The site on the ferrous iron transporter FeoA-like domain-containing protein from Fusibacter posed a problem of mixed chemistry. Across its helices, strands and loops, hydrophobic side chains lay among lysines and arginines, so a nanobody had to cover greasy surface while accommodating charge. All structures and effects described here came from computation, not experiment.

Target sequence: MALTNAVIGKHVVLNTINGSDKLKRKLRDMGLTDGVRFMPVLKTRNGPMVVEIRGTRLAISDQIAAMLDVTPASV

Starting nanobody, the first baseline: QVQLVESGGGLVQAGGSLRLSCTASGYTGRALYEAWYRQAPGKERELVAAINLLDFTEYADSVKGRFTISRDNTKNTVSLQMDSLKPEDTAVYYCNALYLSRRTREVYEFWGQGTQVTVSS

Folding the sequences together gives this model.
Amino acid sequence: MALTNAVIGKHVVLNTINGSDKLKRKLRDMGLTDGVRFMPVLKTRNGPMVVEIRGTRLAISDQIAAMLDVTPASV
Amino acid sequence: QVQLVESGGGLVQAGGSLRLSCTASGYTGRALYEAWYRQAPGKERELVAAINLLDFTEYADSVKGRFTISRDNTKNTVSLQMDSLKPEDTAVYYCNALYLSRRTREVYEFWGQGTQVTVSS
Repeated sequence: MALTNAVIGKHVVLNTINGSDKLKRKLRDMGLTDGVRFMPVLKTRNGPMVVEIRGTRLAISDQIAAMLDVTPASV
Repeated sequence: QVQLVESGGGLVQAGGSLRLSCTASGYTGRALYEAWYRQAPGKERELVAAINLLDFTEYADSVKGRFTISRDNTKNTVSLQMDSLKPEDTAVYYCNALYLSRRTREVYEFWGQGTQVTVSS
């Protein structure tokens, strides 16, 4: 599912980034690598989403979040 | 409370340039995200440019190559340099920022009041 539809406060695993190879490289450099486990912590109404990756909080736009295909992490 | 104050808007001829500035006042903690949005009459607000904590930048396709977002952490200022302006860039421009409180680890979102940019042909 797109990260925009993920449950805030629940961990997810990144499956794929649906974008150009250049965008994928930029996002991977930010820590969004295939199989990374991370958690959406806040979604603003009309602005960015905040995620937590290995203890670091990062903001990404809603447009970028829509390009991230994720699955819920195992319980 | 944090206040975001925009400046630099105004009237400019097509092909001209403007530089918008957004200055944060008050204790803000760590900036996770700083962005410029715009809204033209009858249209929905759209992202123009953003920069995050790790200096990842994003631009709307319509402004790539013409607009540049930059941040000055010593002045708590984020700027938008707008070159090669077109009439379709006419809008109210809003500064947006997200801050992380080190003390509480809560995220706070703030918006400026907006500044008008008008590009005449």

Residues are numbered sequentially along each chain, not by an antibody scheme.

The first swap, S101D in CDR3, was predicted to be neutral. Neither serine nor aspartate made lasting contact with the target, so the added charge had no evident partner.

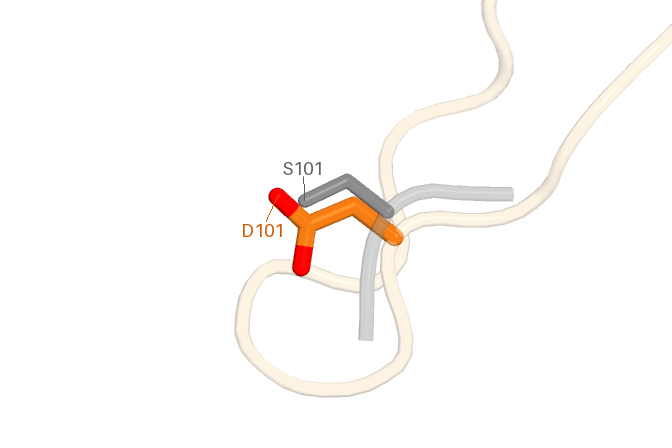
S101D with the old side chain gray and the new one orange; target residues, blue in these close-ups, are too distant to appear. Dashes in these pictures mark polar contacts in a single prediction; the discussion ignores those that don't recur across predictions.

Y99L/R102P, also in CDR3, left the prediction essentially unchanged. Both positions stayed off the target, which probably explains why even a rigid proline was tolerated.

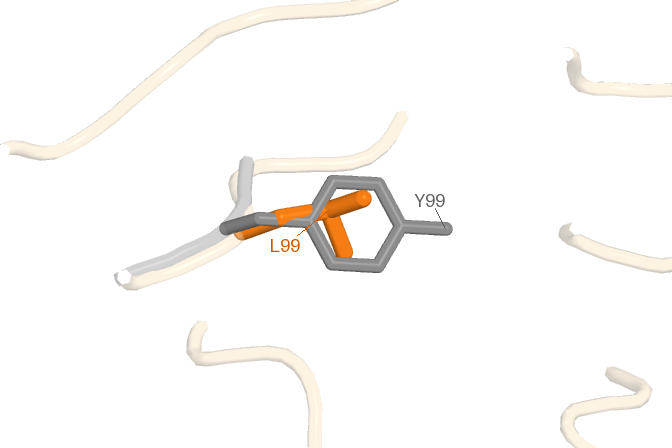
Y99L, with no target residue close enough to draw.

In CDR2, L54I/F56S came out behind in the prediction. The binder's Leu54 had rested against target Leu58, and its Phe56 against target Lys26, Leu27 and Met30. The variant had no reliable binding pose. Serine could hardly replace a ring on that largely hydrophobic helix face, although neither swap was tested alone.

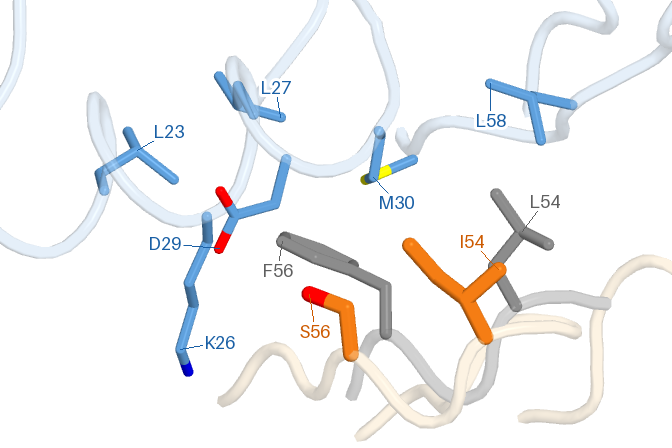
L54I/F56S beside target Lys26, Leu27, Met30 and Leu58.

Y33R in CDR1 was predicted to destabilize the complex greatly. The tyrosine had covered target Pro48 and Ala59, and with arginine no dependable pose emerged. A flexible, charged chain was presumably a poor substitute for a flat ring on this nonpolar patch.

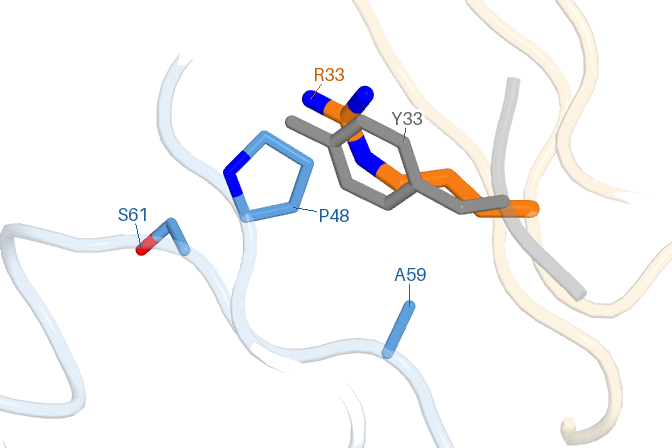
Y33R near target Pro48, Ala59 and Ser61.

L32I/L54E was predicted to be beneficial and became the baseline. In CDR1, Leu32 had only grazed target Val50, Arg57 and Ala59, whereas Ile32 packed against Ala59. In CDR2, position 54 moved from target Leu58 to Met30. The binder's Leu53 gained packing on target Lys26 and Leu27 and a backbone hydrogen bond to Lys26. Meanwhile, binder Phe56 left target Leu27 and Met30, and binder Asn52 lost its hydrogen bond to the target's Ala59 backbone. CDR2 appeared to have reseated, but neither swap could be credited separately.

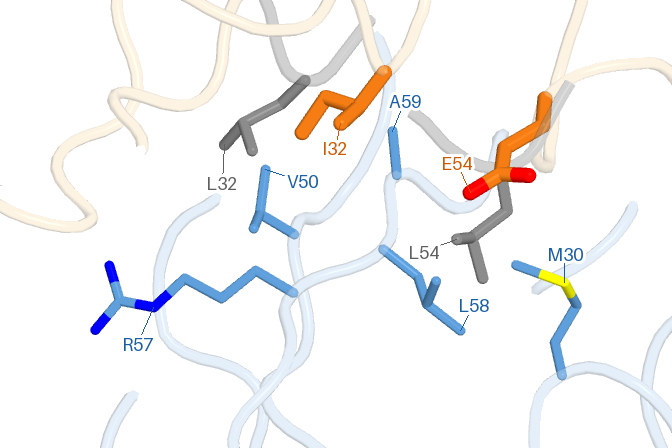
L32I/L54E among target Met30, Val50, Arg57, Leu58 and Ala59.

With E58R in CDR2, the prediction fell far behind. The glutamate had hydrogen-bonded to target Ser61, and the arginine variant could not be placed with confidence. Replacing an acceptor with a longer, positive donor probably suited this spot badly.

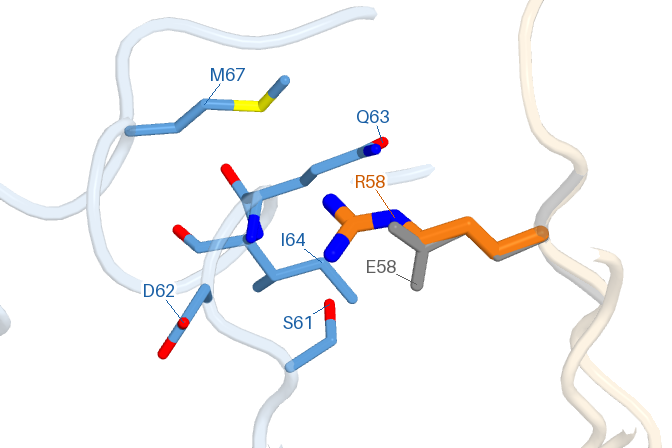
E58R, overlaid on the earlier pose, near target Ser61, Gln63 and Ile64.

N52I, again in CDR2, was predicted to stabilize the complex greatly and was carried forward. The asparagine now merely brushed target Ala59, Ser61 and Ile64, while isoleucine packed against Ile64. Binder Glu54 also gained a salt bridge to target Lys26, although binder Phe56 and Val107 lost contact with target Ile64 and Leu42, respectively. Trading an unsatisfied amide for hydrocarbon was the likely benefit.

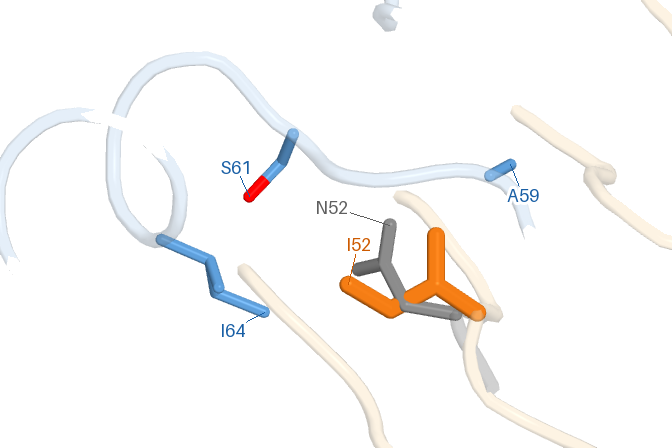
N52I beside target Ala59, Ser61 and Ile64.

Y33G/Y59E was predicted to be strongly deleterious. Glycine gave up the ring's cover of target Pro48 and scarcely reached Ala59. At the end of CDR2, binder Tyr59 had only skimmed target Gln63, and glutamate found no partner. Binder Ile52 and Phe56 gained some packing, but the bridge to target Lys26 disappeared. Given the Y33R result, the missing Tyr33 ring was the likelier cause.

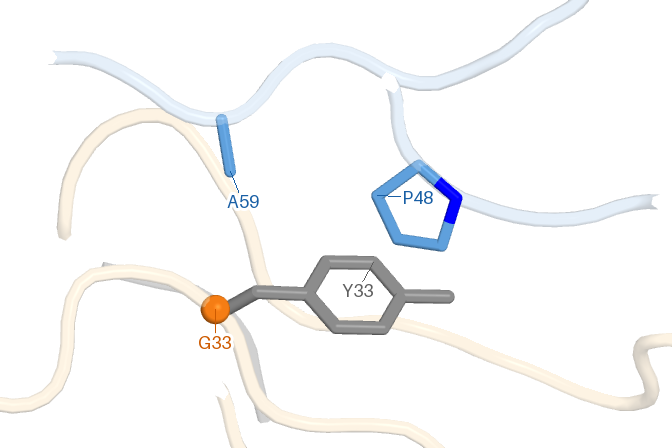
Y33G beside target Pro48 and Ala59.

The conservative swap E58Q came out far behind in the prediction. Glutamine kept the hydrogen bond to target Ser61 and added one to Gln63, so local contacts did not explain the drop. Elsewhere, the bridge to target Lys26 was lost, as was a hydrogen bond from the binder's framework Tyr37 to the target's Asn46 backbone. Together with E58R, this suggested that the negative charge itself mattered.

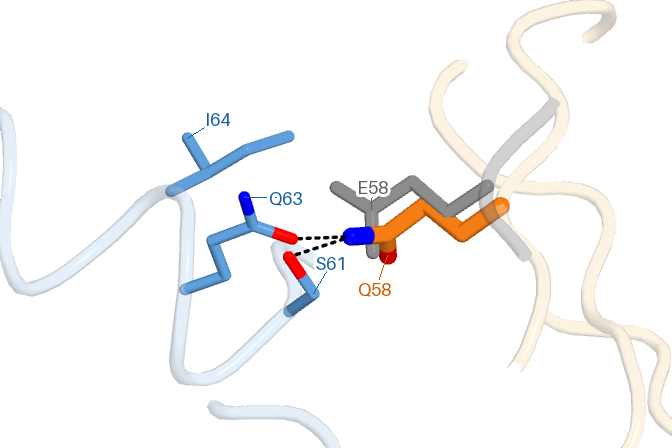
E58Q near target Ser61, Gln63 and Ile64.

Y59K/E109D was predicted to make little difference. Lys59 made no steady contact, and in CDR3 the shorter Asp109 hardly reached target Thr44, against which glutamate had packed. Binder Ile52 shifted from target Ile64 to Ala59, Ile60 and Ser61. Neither replaced side chain seemed to have contributed much.

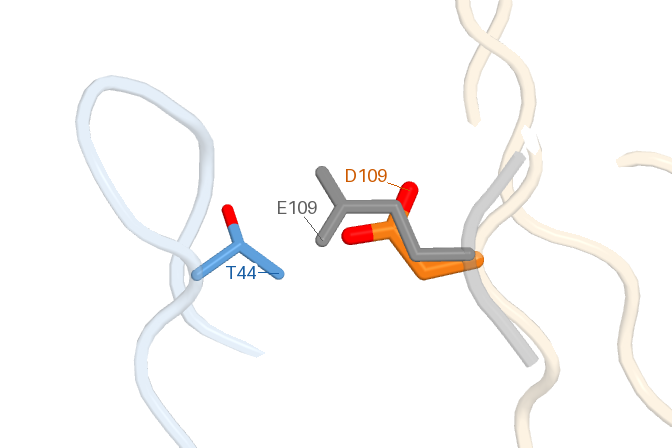
E109D beside target Thr44.

Y33L/V107Q was predicted to destabilize the complex severely. Binder Tyr33 had lain on target Pro48 and Ala59, and Val107 of CDR3 on target Val50; the variant yielded no trustworthy pose. Either the lost ring or a polar amide on the hydrophobic strand could have been responsible.

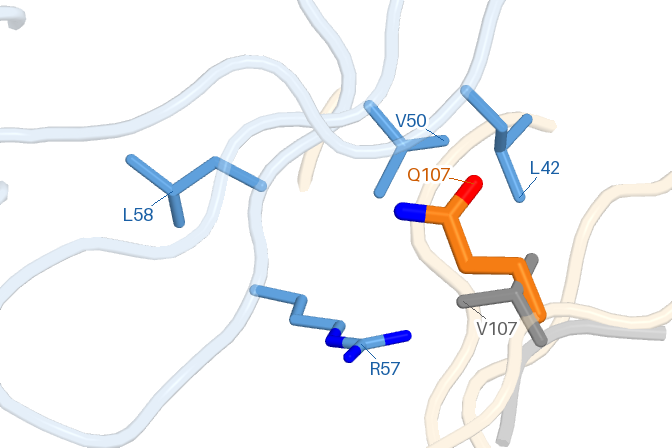
V107Q, overlaid on the earlier pose, near target Leu42, Val50, Arg57 and Leu58.

For I32Y, the predicted effect was heavily deleterious. Isoleucine had fitted against target Ala59, whereas tyrosine left the pose uncertain. A space that had accepted leucine and isoleucine was probably too tight for an aromatic ring.

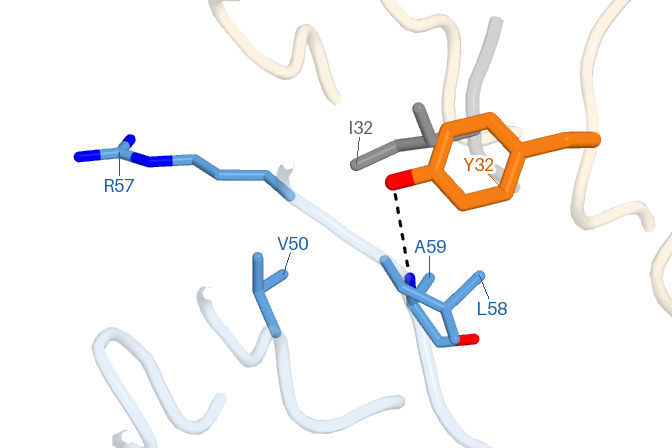
I32Y among target Val50, Arg57, Leu58 and Ala59.

Y59R came out level with the baseline in the prediction. Tyrosine's glancing touch on target Gln63 vanished, arginine made no stable contact, and binder Ile52 shifted as it had with Y59K/E109D. The binder's position 59 appeared peripheral.

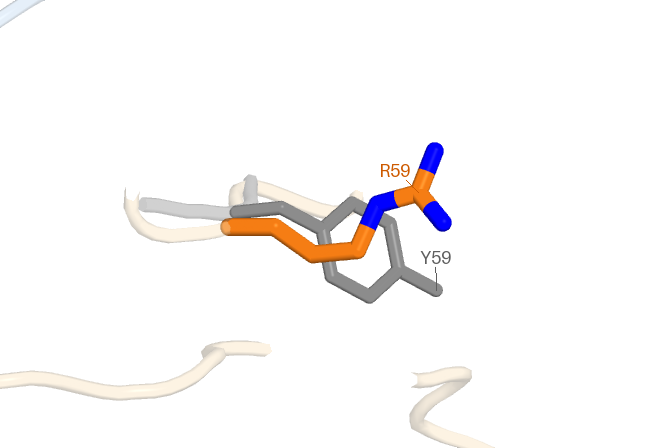
Y59R, with no target residue in drawing range.

The pair I32R/R105V was predicted to be markedly destabilizing. Binder Arg32 barely reached target Ala59. In CDR3, Val105 kept the backbone hydrogen bond to target Arg57 and removed a close approach of like charges, but forfeited a salt bridge to target Glu52. The binder's Tyr33, Glu54 and Val107 also lost contacts. A long cation in the snug position 32 was a plausible cause, though it was not isolated.

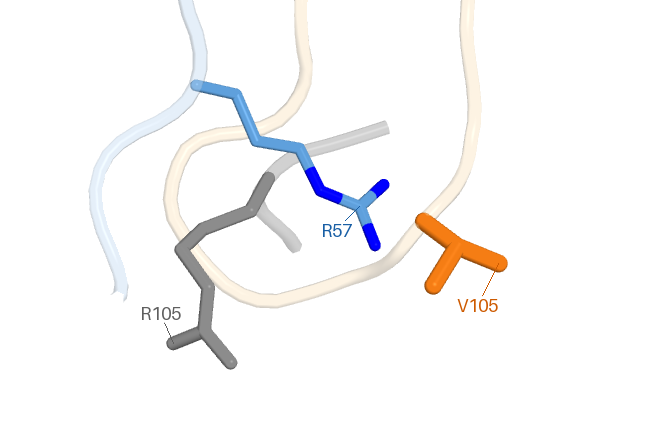
R105V near target Arg57, with the old binder overlaid on the new pose.

E109R came out ahead in the prediction and became the baseline. Where glutamate had simply leaned on target Thr44, arginine hydrogen-bonded to the backbone of target Arg45 and Asn46. The binder's own framework Arg45 gained a backbone hydrogen bond to target Asn46, while binder Tyr33 lost its packing on target Ala59. Arginine's reach and multiple donors probably suited the loop's carbonyls.

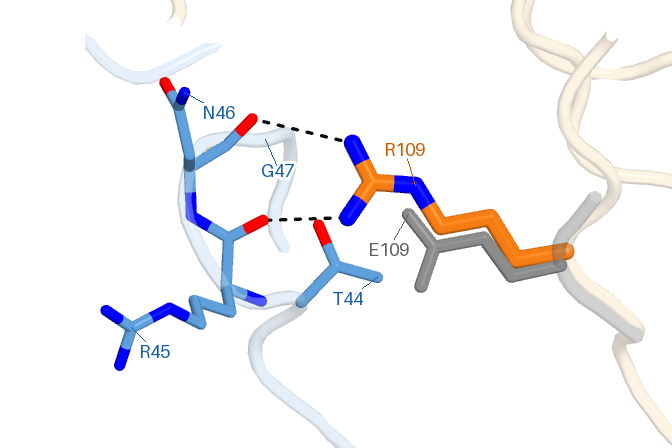
E109R beside target Thr44, Arg45, Asn46 and Gly47.

In CDR3, E106Y was predicted to be neutral. The glutamate had only grazed target Arg57, and tyrosine made no persistent contact, so little was lost or gained.

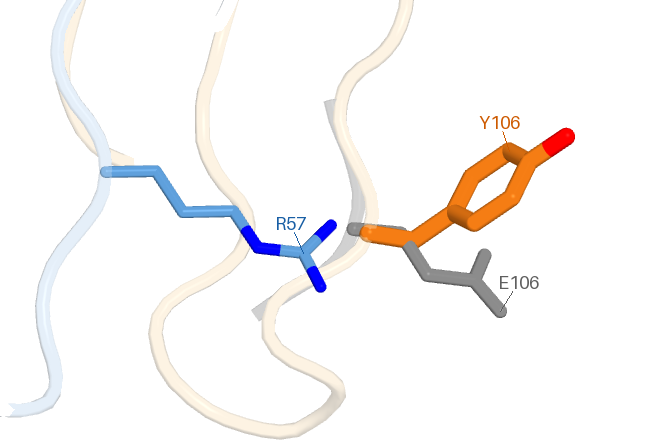
E106Y near target Arg57.

F56W/R109K neither stabilized nor destabilized the predicted complex appreciably. Tryptophan covered target Lys22, Leu23 and Lys26, just as phenylalanine had. Lysine lost arginine's hydrogen bonds and only brushed target Thr44 and Arg45. Binder Glu54 lost its salt bridge, Tyr33 regained target Ala59, and Leu53 traded target Leu27 for Leu58. Gains and losses may have cancelled.

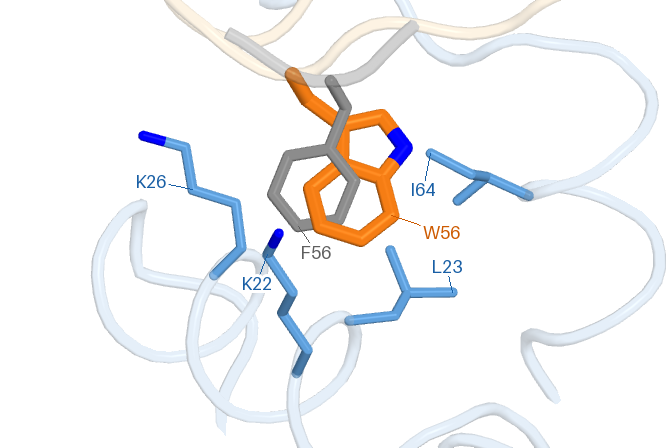
F56W against target Lys22, Leu23, Lys26 and Ile64.

L98N/E106Q, both in CDR3, fell well behind in the prediction, by a large margin and without a credible pose. Binder Leu98 had packed on target Thr44 and Pro48, while Glu106 hardly met the target. Since position 106 had tolerated tyrosine, the polar Asn98 was the more probable culprit.

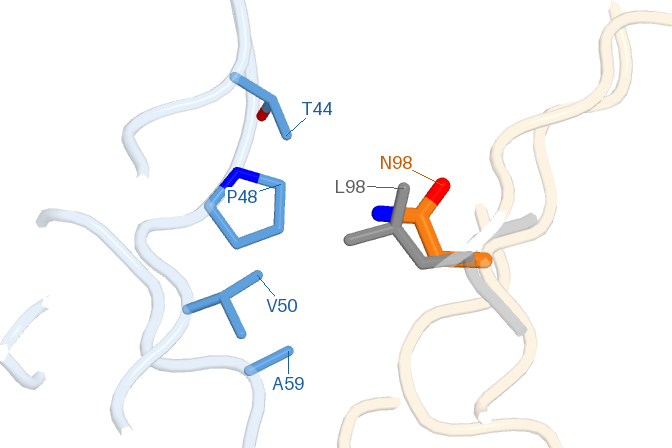
L98N, overlaid on the earlier pose, near target Thr44, Pro48, Val50 and Ala59.

R105F was predicted to be neutral. Arginine's hydrogen bond to the target's Gly55 backbone gave way to ring packing on target Glu52, Gly55, Thr56 and Arg57, while the backbone hydrogen bond to Arg57 survived. Packing apparently compensated for the lost polar contact.

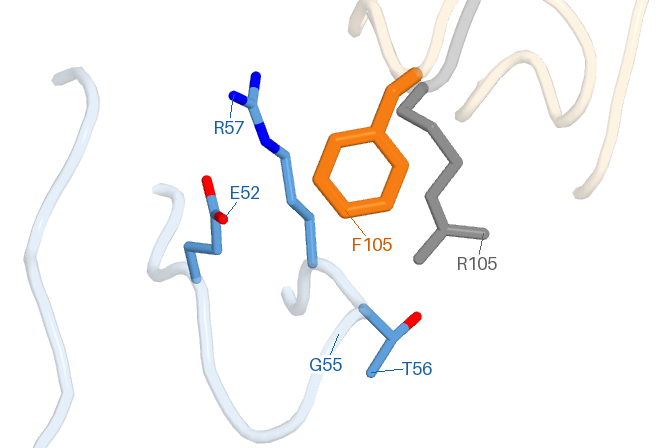
R105F beside target Glu52, Gly55, Thr56 and Arg57.

The best design overall was therefore L32I/N52I/L54E/E109R, which came out far ahead of the start in the prediction and had a confidently modelled interface.

Final sequence: QVQLVESGGGLVQAGGSLRLSCTASGYTGRAIYEAWYRQAPGKERELVAAIILEDFTEYADSVKGRFTISRDNTKNTVSLQMDSLKPEDTAVYYCNALYLSRRTREVYRFWGQGTQVTVSS

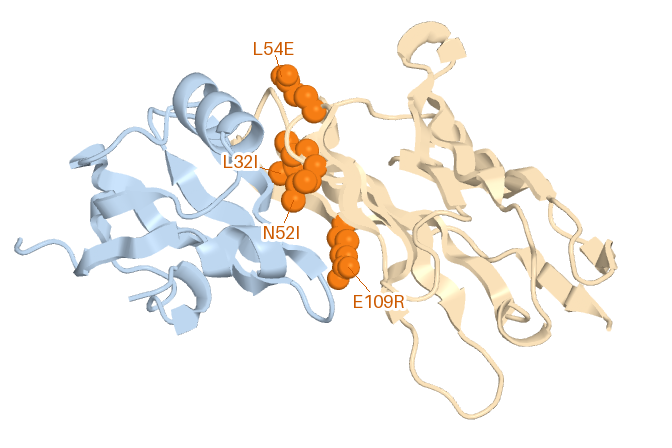
The final complex, with the target pale blue, the binder pale orange and the changed side chains as orange spheres.

The predictions favored a hydrophobic center over the target's strands. Binder position 32 needed a compact aliphatic side chain against target Ala59, and position 52 gained most from isoleucine, which finally lay on target Ala59, Ile60 and Ser61. Binder Tyr33 and Leu98 covered target Pro48, and Val107 covered Val50. Along the target's Lys22 to Met30 helix, the favored design placed Leu53 and an aromatic residue at 56.

Around that center, the predictions favored specific polar partners: binder Glu58 at target Ser61, Glu54 and Asp55 beside target Lys26, and Arg109 at the backbone of the target's Arg45 and Asn46. Binder position 105 held target Arg57 through its backbone and accepted arginine or phenylalanine, while 59, 99, 101, 102 and 106 appeared permissive. The changes to avoid were replacing Tyr33, putting a bulky side chain at 32, removing the charge at 58 and, less certainly because those swaps came in pairs, introducing polar side chains at 32, 56, 98 or 107.